Designing a minibinder against an Alicyclobacillaceae growth inhibitor

The binder covered a surface of strands and loops, where arginines and lysines lie beside exposed hydrophobic side chains. This surface belongs to a growth inhibitor from Alicyclobacillaceae, and the sequence used may be only one domain of it. All structures and binding effects described here were predicted, and none was measured.

Target sequence: MTYKAGEIVLTVFPFADLTSRKKRPVLIVSSEPLHRDRGEYIGLMITSHEVRDSWDIEVNDWRQASLLFPSVVRVSKVFGLEDANITRKLGRMTERDLVGVLECFRKALY

Starting binder, 82 residues: QDVVRQMTPRERRYLVDGAEVALRALRAGDADELEKIIEQIGYQMESDPLERVAFVFLEAFDDKDDARLERRLREYIAAARQ

This is the structural model for those sequences.
């Protein structure tokens, strides 16, 4: 199974601390070929903390994305992930929110 | 409980709102949705107090003890509203 760009997943990070239940919601932004070829994803952190500057993008349609609270994508919090890091799918970002996030992420890269 | 006293007003509001959504899912018998809600209470805000409370809910959920889960949800809602 391959998660697509725009899907929101709950992930386990191996670095956070020693608790086995520490998880975070992450927006998948990588393409299917990356996963097909390397078994990897690229994701951006989602949190319910407030927007701080233009590198944090509000998830305007957070209910439609199946998030429980008003949410932000922290564009600079980038993670490489494998299938083993993903515990479940939470939802899918709407196209209008995803376009805004991907535009911001592209700018953070160049 | 002491963990609720450690919460900010924003954390308490999210606990109340999330736990009320969890209660509705529990009463509707929607176990998959219930688990997703409890996980989001604990993990969406990067909040140690919320994570600890969600752990209490997850333990009752994992035990399939709906009565205890409902009781815990109500107790924490009441505590957070004080």
């Amino acid at each position: 199974m391959t998660y697509k760009a725009g899907e929101i997943v709950l992930t386990v990070f191996p670095f956070a601390d020693l608790t086995s239940r520490k998880k975070r919601p992450v927006l998948i932004v990588s393409s299917e070929p990356l996963h097909r070829d390397r078994g990897e994803y690229i994701g951006l952190m989602i949190t319910s903390h407030e927007v701080r500057d233009s590198w944090d993008i509000e998830v305007n349609d957070w209910r439609q994305a199946s998030l429980l609270f008003p949410s932000v994508v922290r564009v600079s919090k980038v993670f490489g992930l494998e299938d083993a890091n993903i515990t479940r799918k939470l939802g899918r970002m709407t196209e209008r929110d995803l376009v805004g996030v991907l535009e911001c992420f592209r700018k953070a890269l160049y | 409980q002491d963990v609720v006293r450690q919460m900010t007003p924003r954390e308490r509001r999210y606990l109340v709102d999330g736990a009320e959504v969890a209660l509705r899912a529990l009463r509707a018998g929607d176990a998959d949705e219930l688990e997703k809600i409890i996980e989001q209470i604990g993990y969406q805000m990067e909040s140690d107090p919320l994570e600890r409370v969600a752990f209490v809910f997850l333990e009752a959920f994992d035990d399939k003890d709906d009565a205890r889960l409902e009781r815990r949800l109500r107790e924490y809602i009441a505590a957070a509203r004080q």

The helical binder met the target through its second and third helices, the loop at positions 44 to 46, and the start of its fourth helix. Each variant was made from, and compared with, the parent sequence, meaning the best design up to that point. Substitutions always refer to the binder.

1. Y14P and V21A changed the second helix, where Y14 lay against the target's F69 and P70, and V21 against its L68. Computed binding went down sharply, and the binder could not be placed reliably. Proline probably disturbed the helix, while both substitutions removed hydrophobic surface.

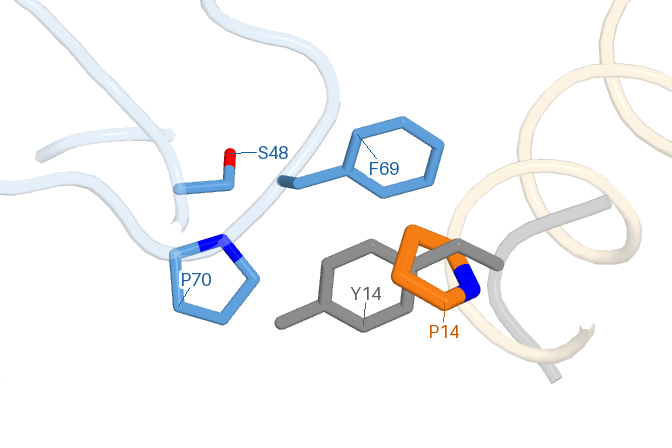
Y14P near target S48, F69 and P70, with the variant superimposed on the parent's pose, the old side chain gray, the new one orange and target residues blue. The close-ups each come from a single predicted structure, whose polar contacts are dashed; the text follows the consensus of the predictions, so the two can differ.

2. This variant combined Y14F, K36R, I37Y and F55Y. Besides Y14's contacts, K36 had touched target R88 and L90, hydrogen-bonding to the latter's backbone, and I37 had touched target L68. F55 had no lasting partner. Computed binding went far down, leaving no dependable model of the complex. Tyrosine may have crowded position 37, but no substitution could be singled out.

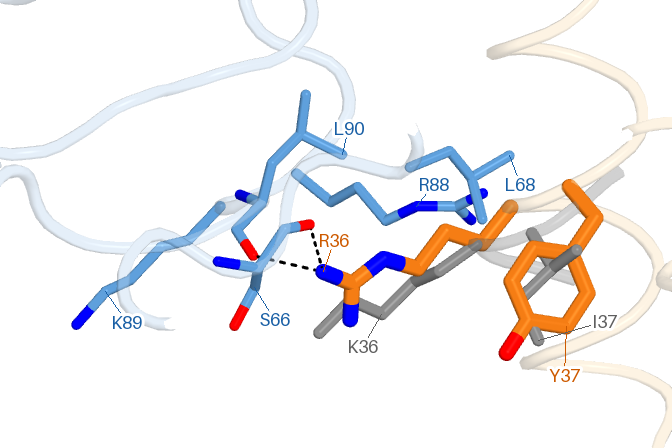
K36R and I37Y with target S66, L68, R88, K89 and L90.

3. E46S shortened a loop glutamate that formed a salt bridge with target R24, hydrogen-bonded to target T47 and H49, and rested on target M45. Computed binding went down. The binder's position became uncertain, plausibly because serine has neither the reach nor the charge to keep those interactions.

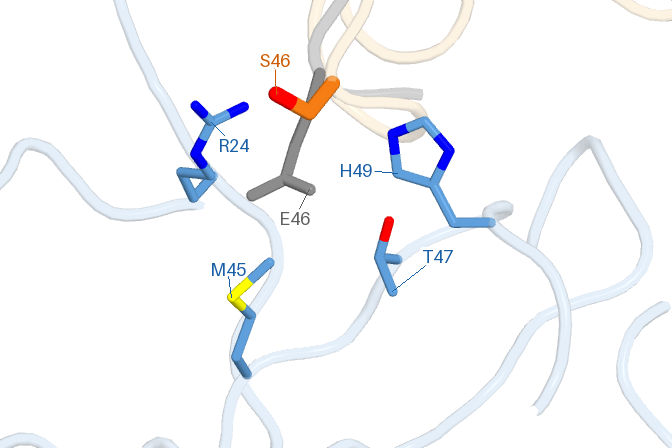
E46S with target R24, M45, T47 and H49.

4. Q44L replaced a loop glutamine that touched target F69 and hydrogen-bonded to target S48, S71 and the backbone of L68 and F69. Computed binding went up, and this variant became the parent sequence. Leucine nestled against target P25 and F69, while its backbone bonded to target T47 and S48. Burying a hydrophobic side chain was probably worth more than glutamine's side-chain hydrogen bonds, which must compete with water.

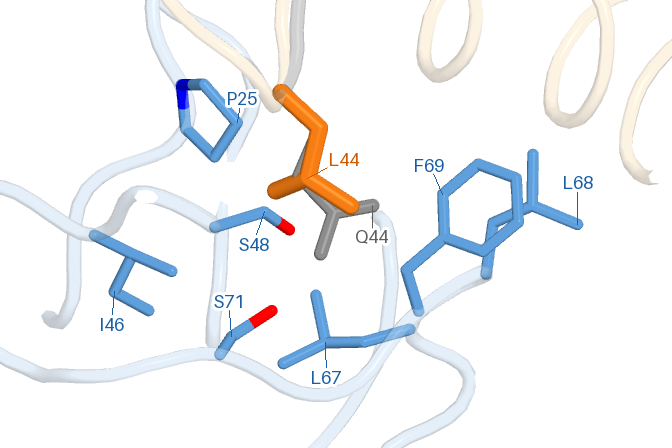
Q44L among target P25, I46, S48, L67, L68, F69 and S71.

5. I37T and E39L altered the third helix. I37 sat on target L68, and E39 lay against target L10 and R88, forming a salt bridge with the arginine. Computed binding went up, so both were carried forward. T37 still met L68, L39 covered L10 and R88, and the binder's Q40 gained contact with target L90. Leucine may suit the hydrophobic L10 better than an acid does, although its effect was not separated from threonine's.

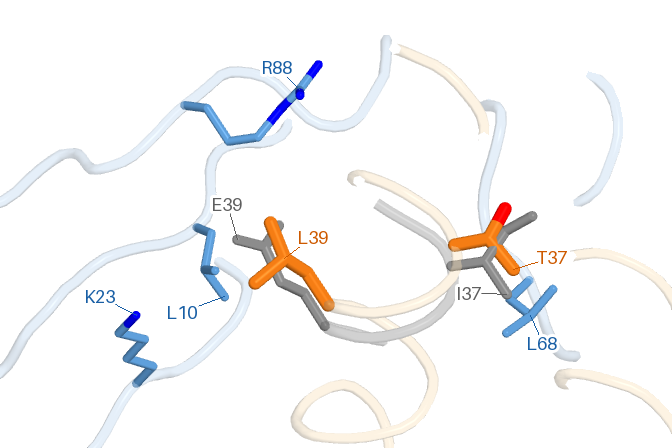
E39L and I37T with target L10, K23, L68 and R88.

6. L44R and E46Q changed the leucine lying on target P25 and F69 and the glutamate paired with target R24. Computed binding went down steeply, with no convincing placement of the binder. The pair put a positive charge into a hydrophobic site and removed a negative one beside an arginine, and either could have been costly.

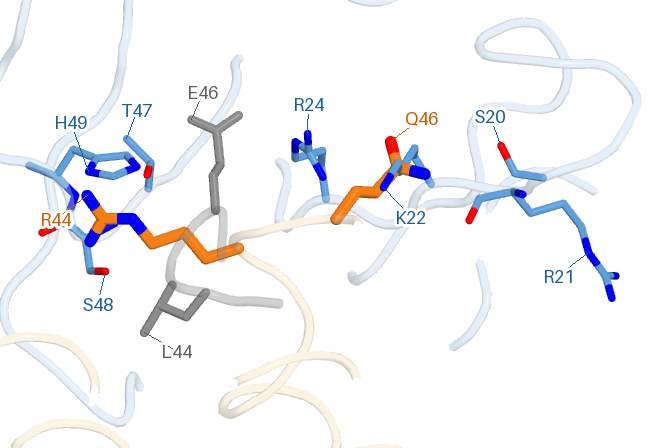
L44R and E46Q superimposed on the parent's pose, near target K22, R24, T47, S48 and H49.

7. E46S was tried on the present parent sequence, where glutamate engaged target R24, M45 and H49. Computed binding went down by a wide margin. Serine only grazed target T47 and H49, and the salt bridge disappeared. As in variant 3, it seemed too short to replace what glutamate supplied.

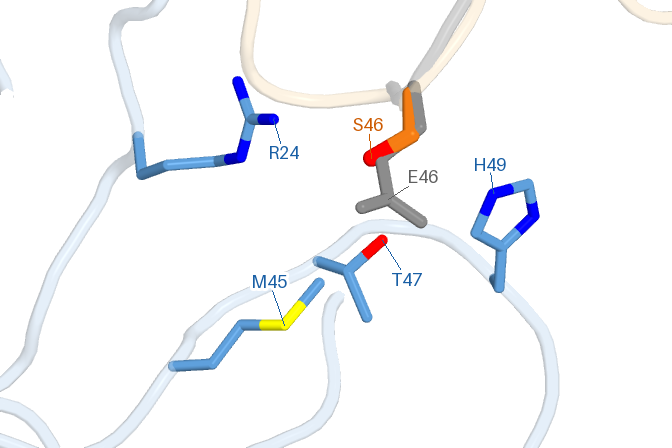
E46S beside target R24, M45, T47 and H49.

8. E46K reversed the charge of that same glutamate facing target R24. Computed binding again went far down. Lysine reached target R24 and H49, but brought its positive charge close to the arginine. Repulsion in place of attraction was the likely cause, so length alone did not appear sufficient.

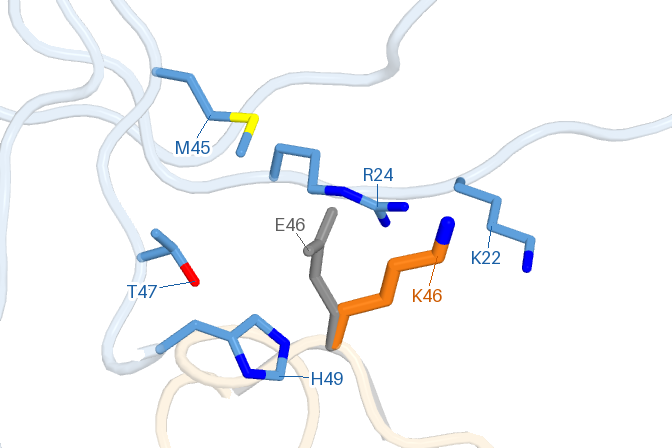
E46K with target K22, R24, M45, T47 and H49.

9. D17A, L39E, L44Q and F57L came together. D17 only brushed target F69 and F57 had no regular contact, while L39 covered target L10 and R88, and L44 covered target P25 and F69. Computed binding went down heavily. E39 formed salt bridges with target K23 and R88, and Q44 recovered its hydrogen bonds but left P25. Although the other substitutions may have contributed, this agreed with variants 4 and 5: more polar contacts need not compensate for lost hydrophobic packing.

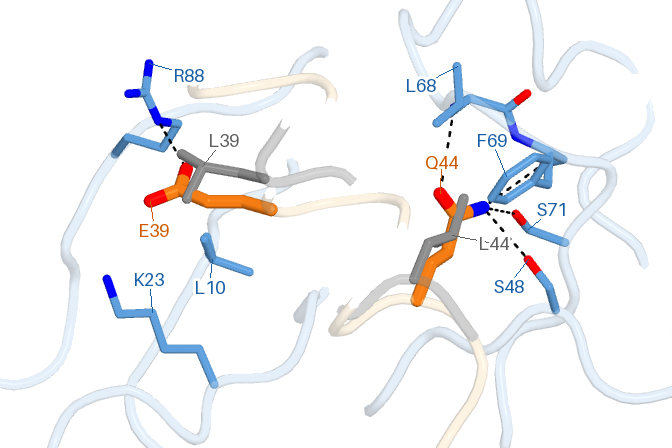
L44Q and L39E with target L10, K23, S48, L68, F69, S71 and R88.

10. The next variant carried R10E, G29K, D32E and K36R. Binder R10 hydrogen-bonded to the backbone of target S48, D32 paired with target R88, and K36 lay on target R88 and L90. G29 had no stable contact. Computed binding went down greatly, and no trustworthy arrangement emerged. Glutamate cannot donate R10's hydrogen bond, and losing a loop glycine may strain the fold, but the cause remained unresolved.

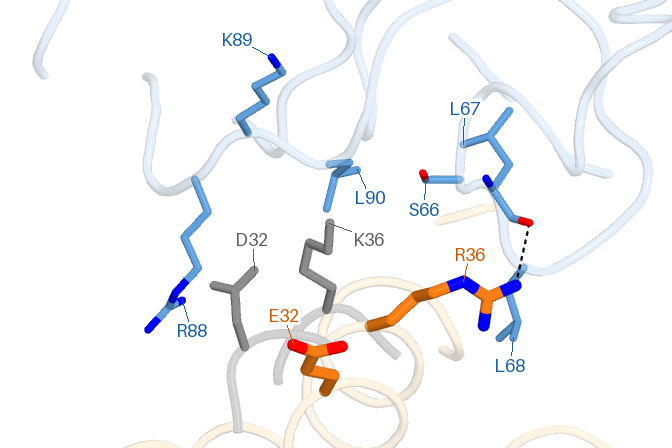
K36R and D32E with target S66, L67, L68, R88, K89 and L90.

11. M45P was paired with E46S. The binder's M45 made only glancing contact with target S48 and H49, whereas E46 held the salt bridge to target R24. Computed binding went far down, and the docking was uncertain. E46S alone had already been very costly, so this said little about proline.

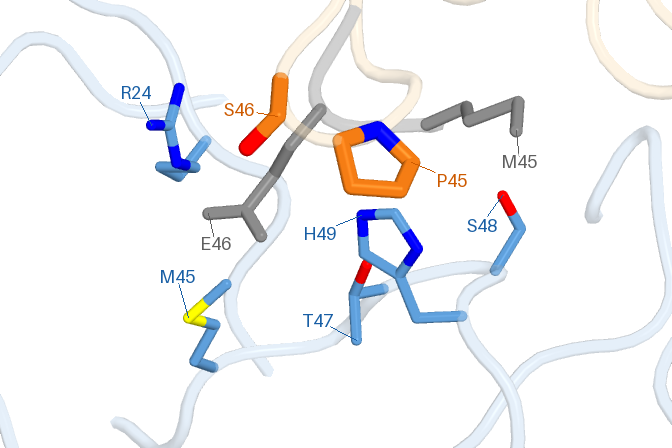
E46S and M45P superimposed on the parent's pose, near target R24, M45, T47, S48 and H49.

12. E35A and Y43W replaced a glutamate paired with target R88 and a tyrosine lying on target L10 and K23. Computed binding went down markedly, without a well-defined complex. The missing charge, the larger ring or both could have been responsible.

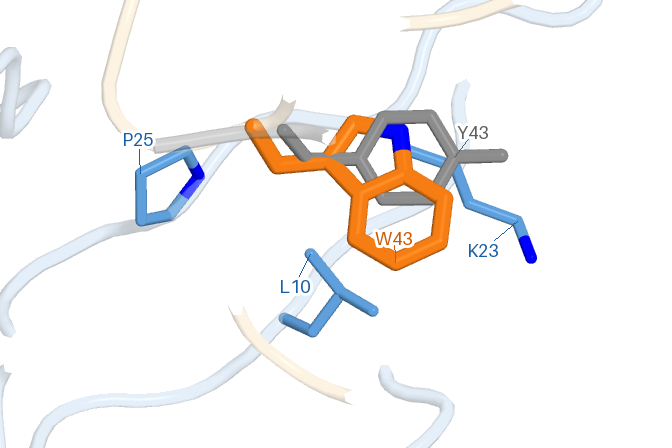
Y43W with target L10, K23 and P25.

13. Q1S, D2E, M45P and A80G were introduced together. Only binder M45 had touched the target, lightly, at S48 and H49. Computed binding went up, making this the parent sequence. P45 rested on target F69, L44 gained contact with target I46, and Y14 hydrogen-bonded to the backbone of target S48. Proline may have held the loop in a suitable shape, though it was never tested alone.

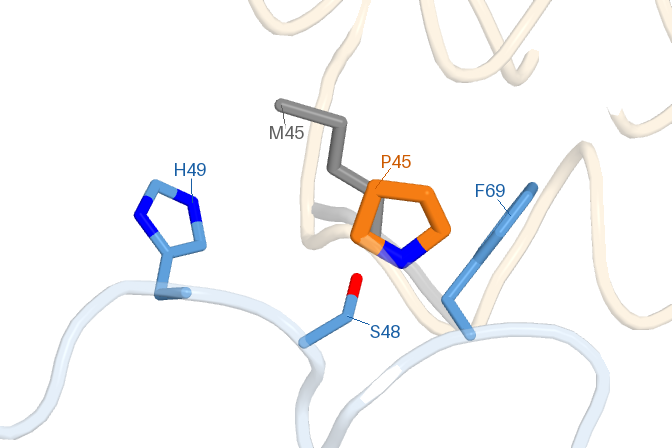
M45P with target S48, H49 and F69.

14. F55E and R74E placed acids in the binder's fourth and fifth helices, at positions with no persistent target contact. Computed binding went up, and both were retained. Neither glutamate formed a steady contact, but binder E35 and D62 gained salt bridges with target R21, and Y43 shifted from target L10 toward K22. A more negative binder may complement this basic surface, though local contacts offered no direct explanation.

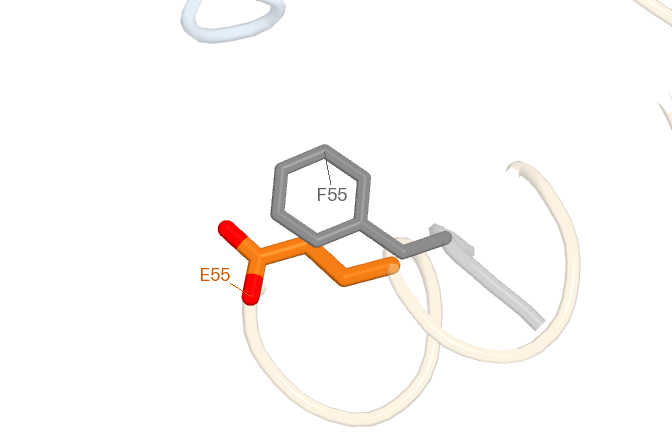
F55E, with no target residue near enough to be drawn.

15. L44F and E51D changed a leucine enclosed by target P25, I46, T47, S48 and F69, and a glutamate paired with target K22. Computed binding went down sharply. D51 kept the salt bridge, though not the packing on K22. F44 lost P25, I46 and its backbone hydrogen bonds, and P45 came off F69. The ring was probably too bulky for the loop to seat, although the shorter acid may also have mattered.

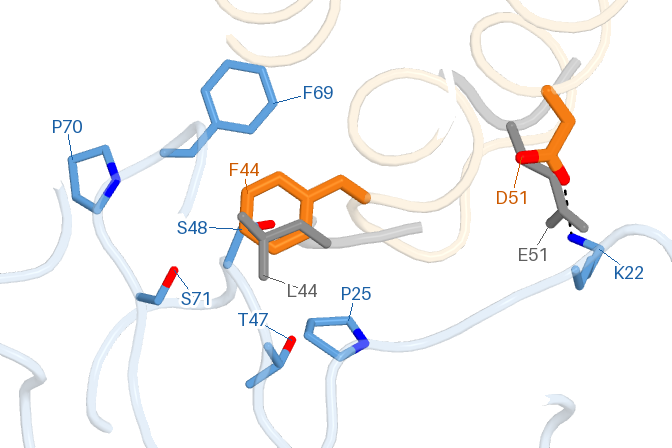
L44F and E51D with target K22, P25, T47, S48, F69, P70 and S71.

16. E35P and L58F altered residues facing target R21: E35 bridged both R21 and R88, and L58 leaned on R21. Computed binding went a long way down, and the binder found no reliable position. Proline removed the acid and probably distorted the third helix, while phenylalanine's share was unknown.

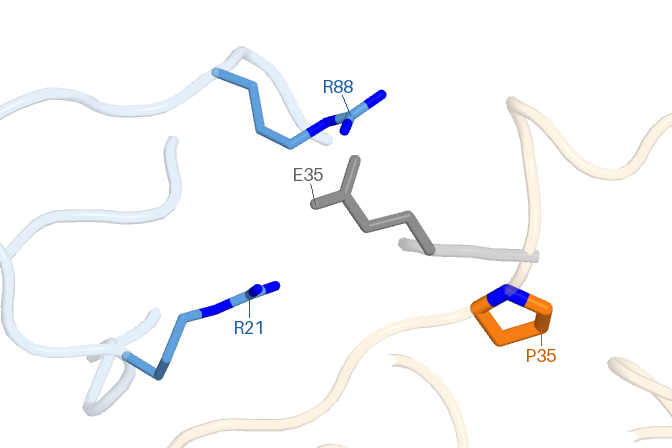
E35P superimposed on the parent's pose, near target R21 and R88.

17. This variant held Y14A, K36E, L44V and P45H. Y14 had touched target S48 and F69, K36 target R88 and L90, L44 the hollow by target P25 and I46, and P45 target F69. Computed binding went down substantially. A14 scarcely reached F69, V44 lost I46 and T47, and E36 kept only L90, forming no salt bridge with R88. H45 gained hydrogen bonds to target S48 and H49, but these apparently could not offset the reduced packing.

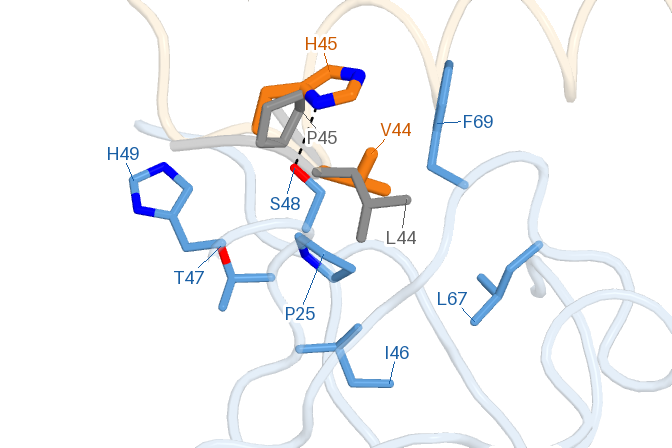
L44V and P45H with target P25, I46, T47, S48, H49, L67 and F69.

18. D32E and E46N changed the aspartate paired with target R88 and the loop glutamate, which now contacted target M45 and T47 and formed a salt bridge with target R74. Computed binding stayed about level, and the parent sequence was kept. E32 lost its partner, while N46 hydrogen-bonded to target R24. Neither salt bridge therefore seemed essential in this background, and a suitable neutral polar residue could apparently serve at position 46.

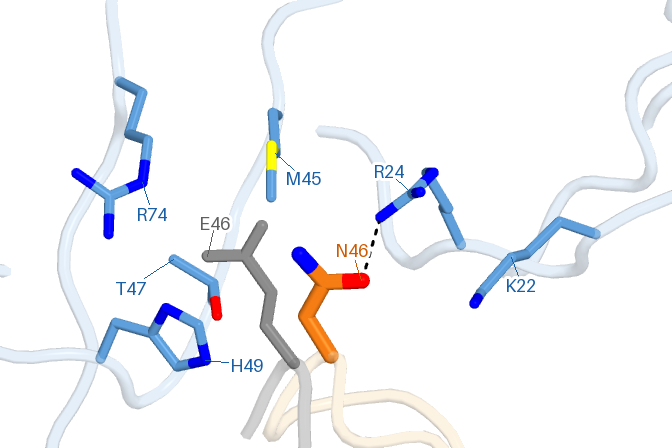
E46N with target K22, R24, M45, T47, H49 and R74.

19. E35A, Y43F, L44F and E46F were combined. E35 had bridged target R21 and R88, Y43 had lain on target K22 and K23, L44 had filled its hollow, and E46 had engaged target T47 and R74. Computed binding went far down. F43 moved onto target L10, P25 and L90, but A35, F44 and F46 kept only faint contacts. Added hydrophobic bulk seemed a poor exchange for a fitted loop and complementary charges.

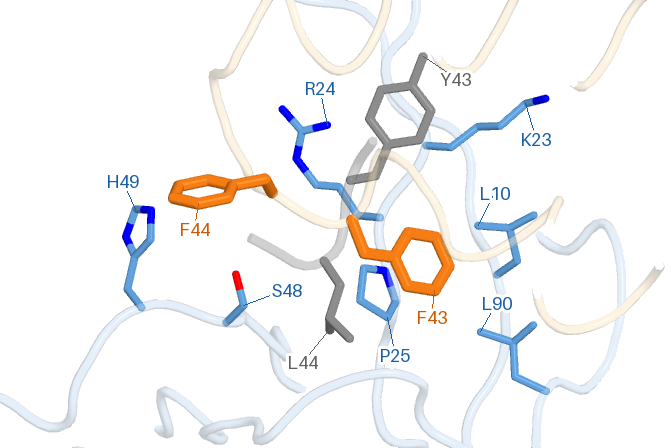
L44F and Y43F with target L10, K23, R24, P25, S48, H49 and L90.

The best design was variant 14, with a confidently modelled interface and computed binding far above that of the start. It carried Q1S, D2E, I37T, E39L, Q44L, M45P, F55E, R74E and A80G.

Final binder: SEVVRQMTPRERRYLVDGAEVALRALRAGDADELEKTILQIGYLPESDPLERVAEVFLEAFDDKDDARLERRLEEYIAAGRQ

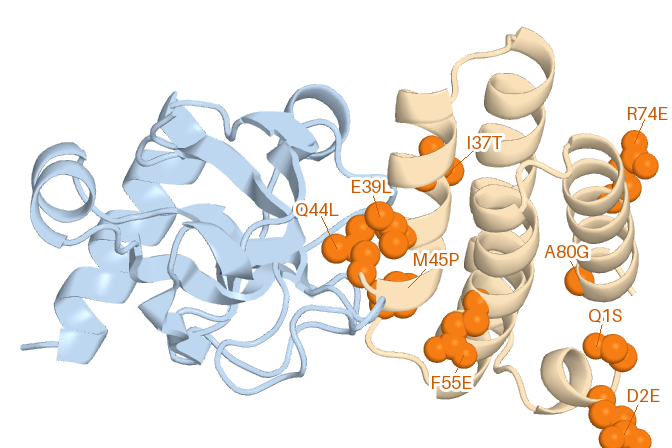
The whole final complex, with the target pale blue, the binder pale orange and side chains that differ from the start as orange spheres.

The predictions favor a binder that fits this target's hydrophobic patches and surrounds them with acids. The clearest preference was leucine at binder position 44, among target P25, I46 and F69, with its backbone bonded to target T47 and S48. Variants with arginine, phenylalanine, valine or glutamine there fared worse, though only the comparison with glutamine was isolated. Position 46 favored a polar side chain able to reach target R24 or R74: glutamate served, asparagine was tolerated alongside D32E, and serine and lysine are best avoided.

With less certainty, because they changed only in groups, the predictions favor proline at binder position 45 and tyrosine at 14 against target F69, leucine at 39 on target L10, and tyrosine at 43 beside target K22 and K23. Binder V21, T37 and Q40 covered target L68 in the final model. Acids at binder positions 35, 51 and 62 complemented target R21, K22 and R88, and extra negative charge outside the interface appeared helpful. The predictions argue against proline within the contacting helices, aromatic bulk in the binding loop, and trading close hydrophobic packing for more polar contacts.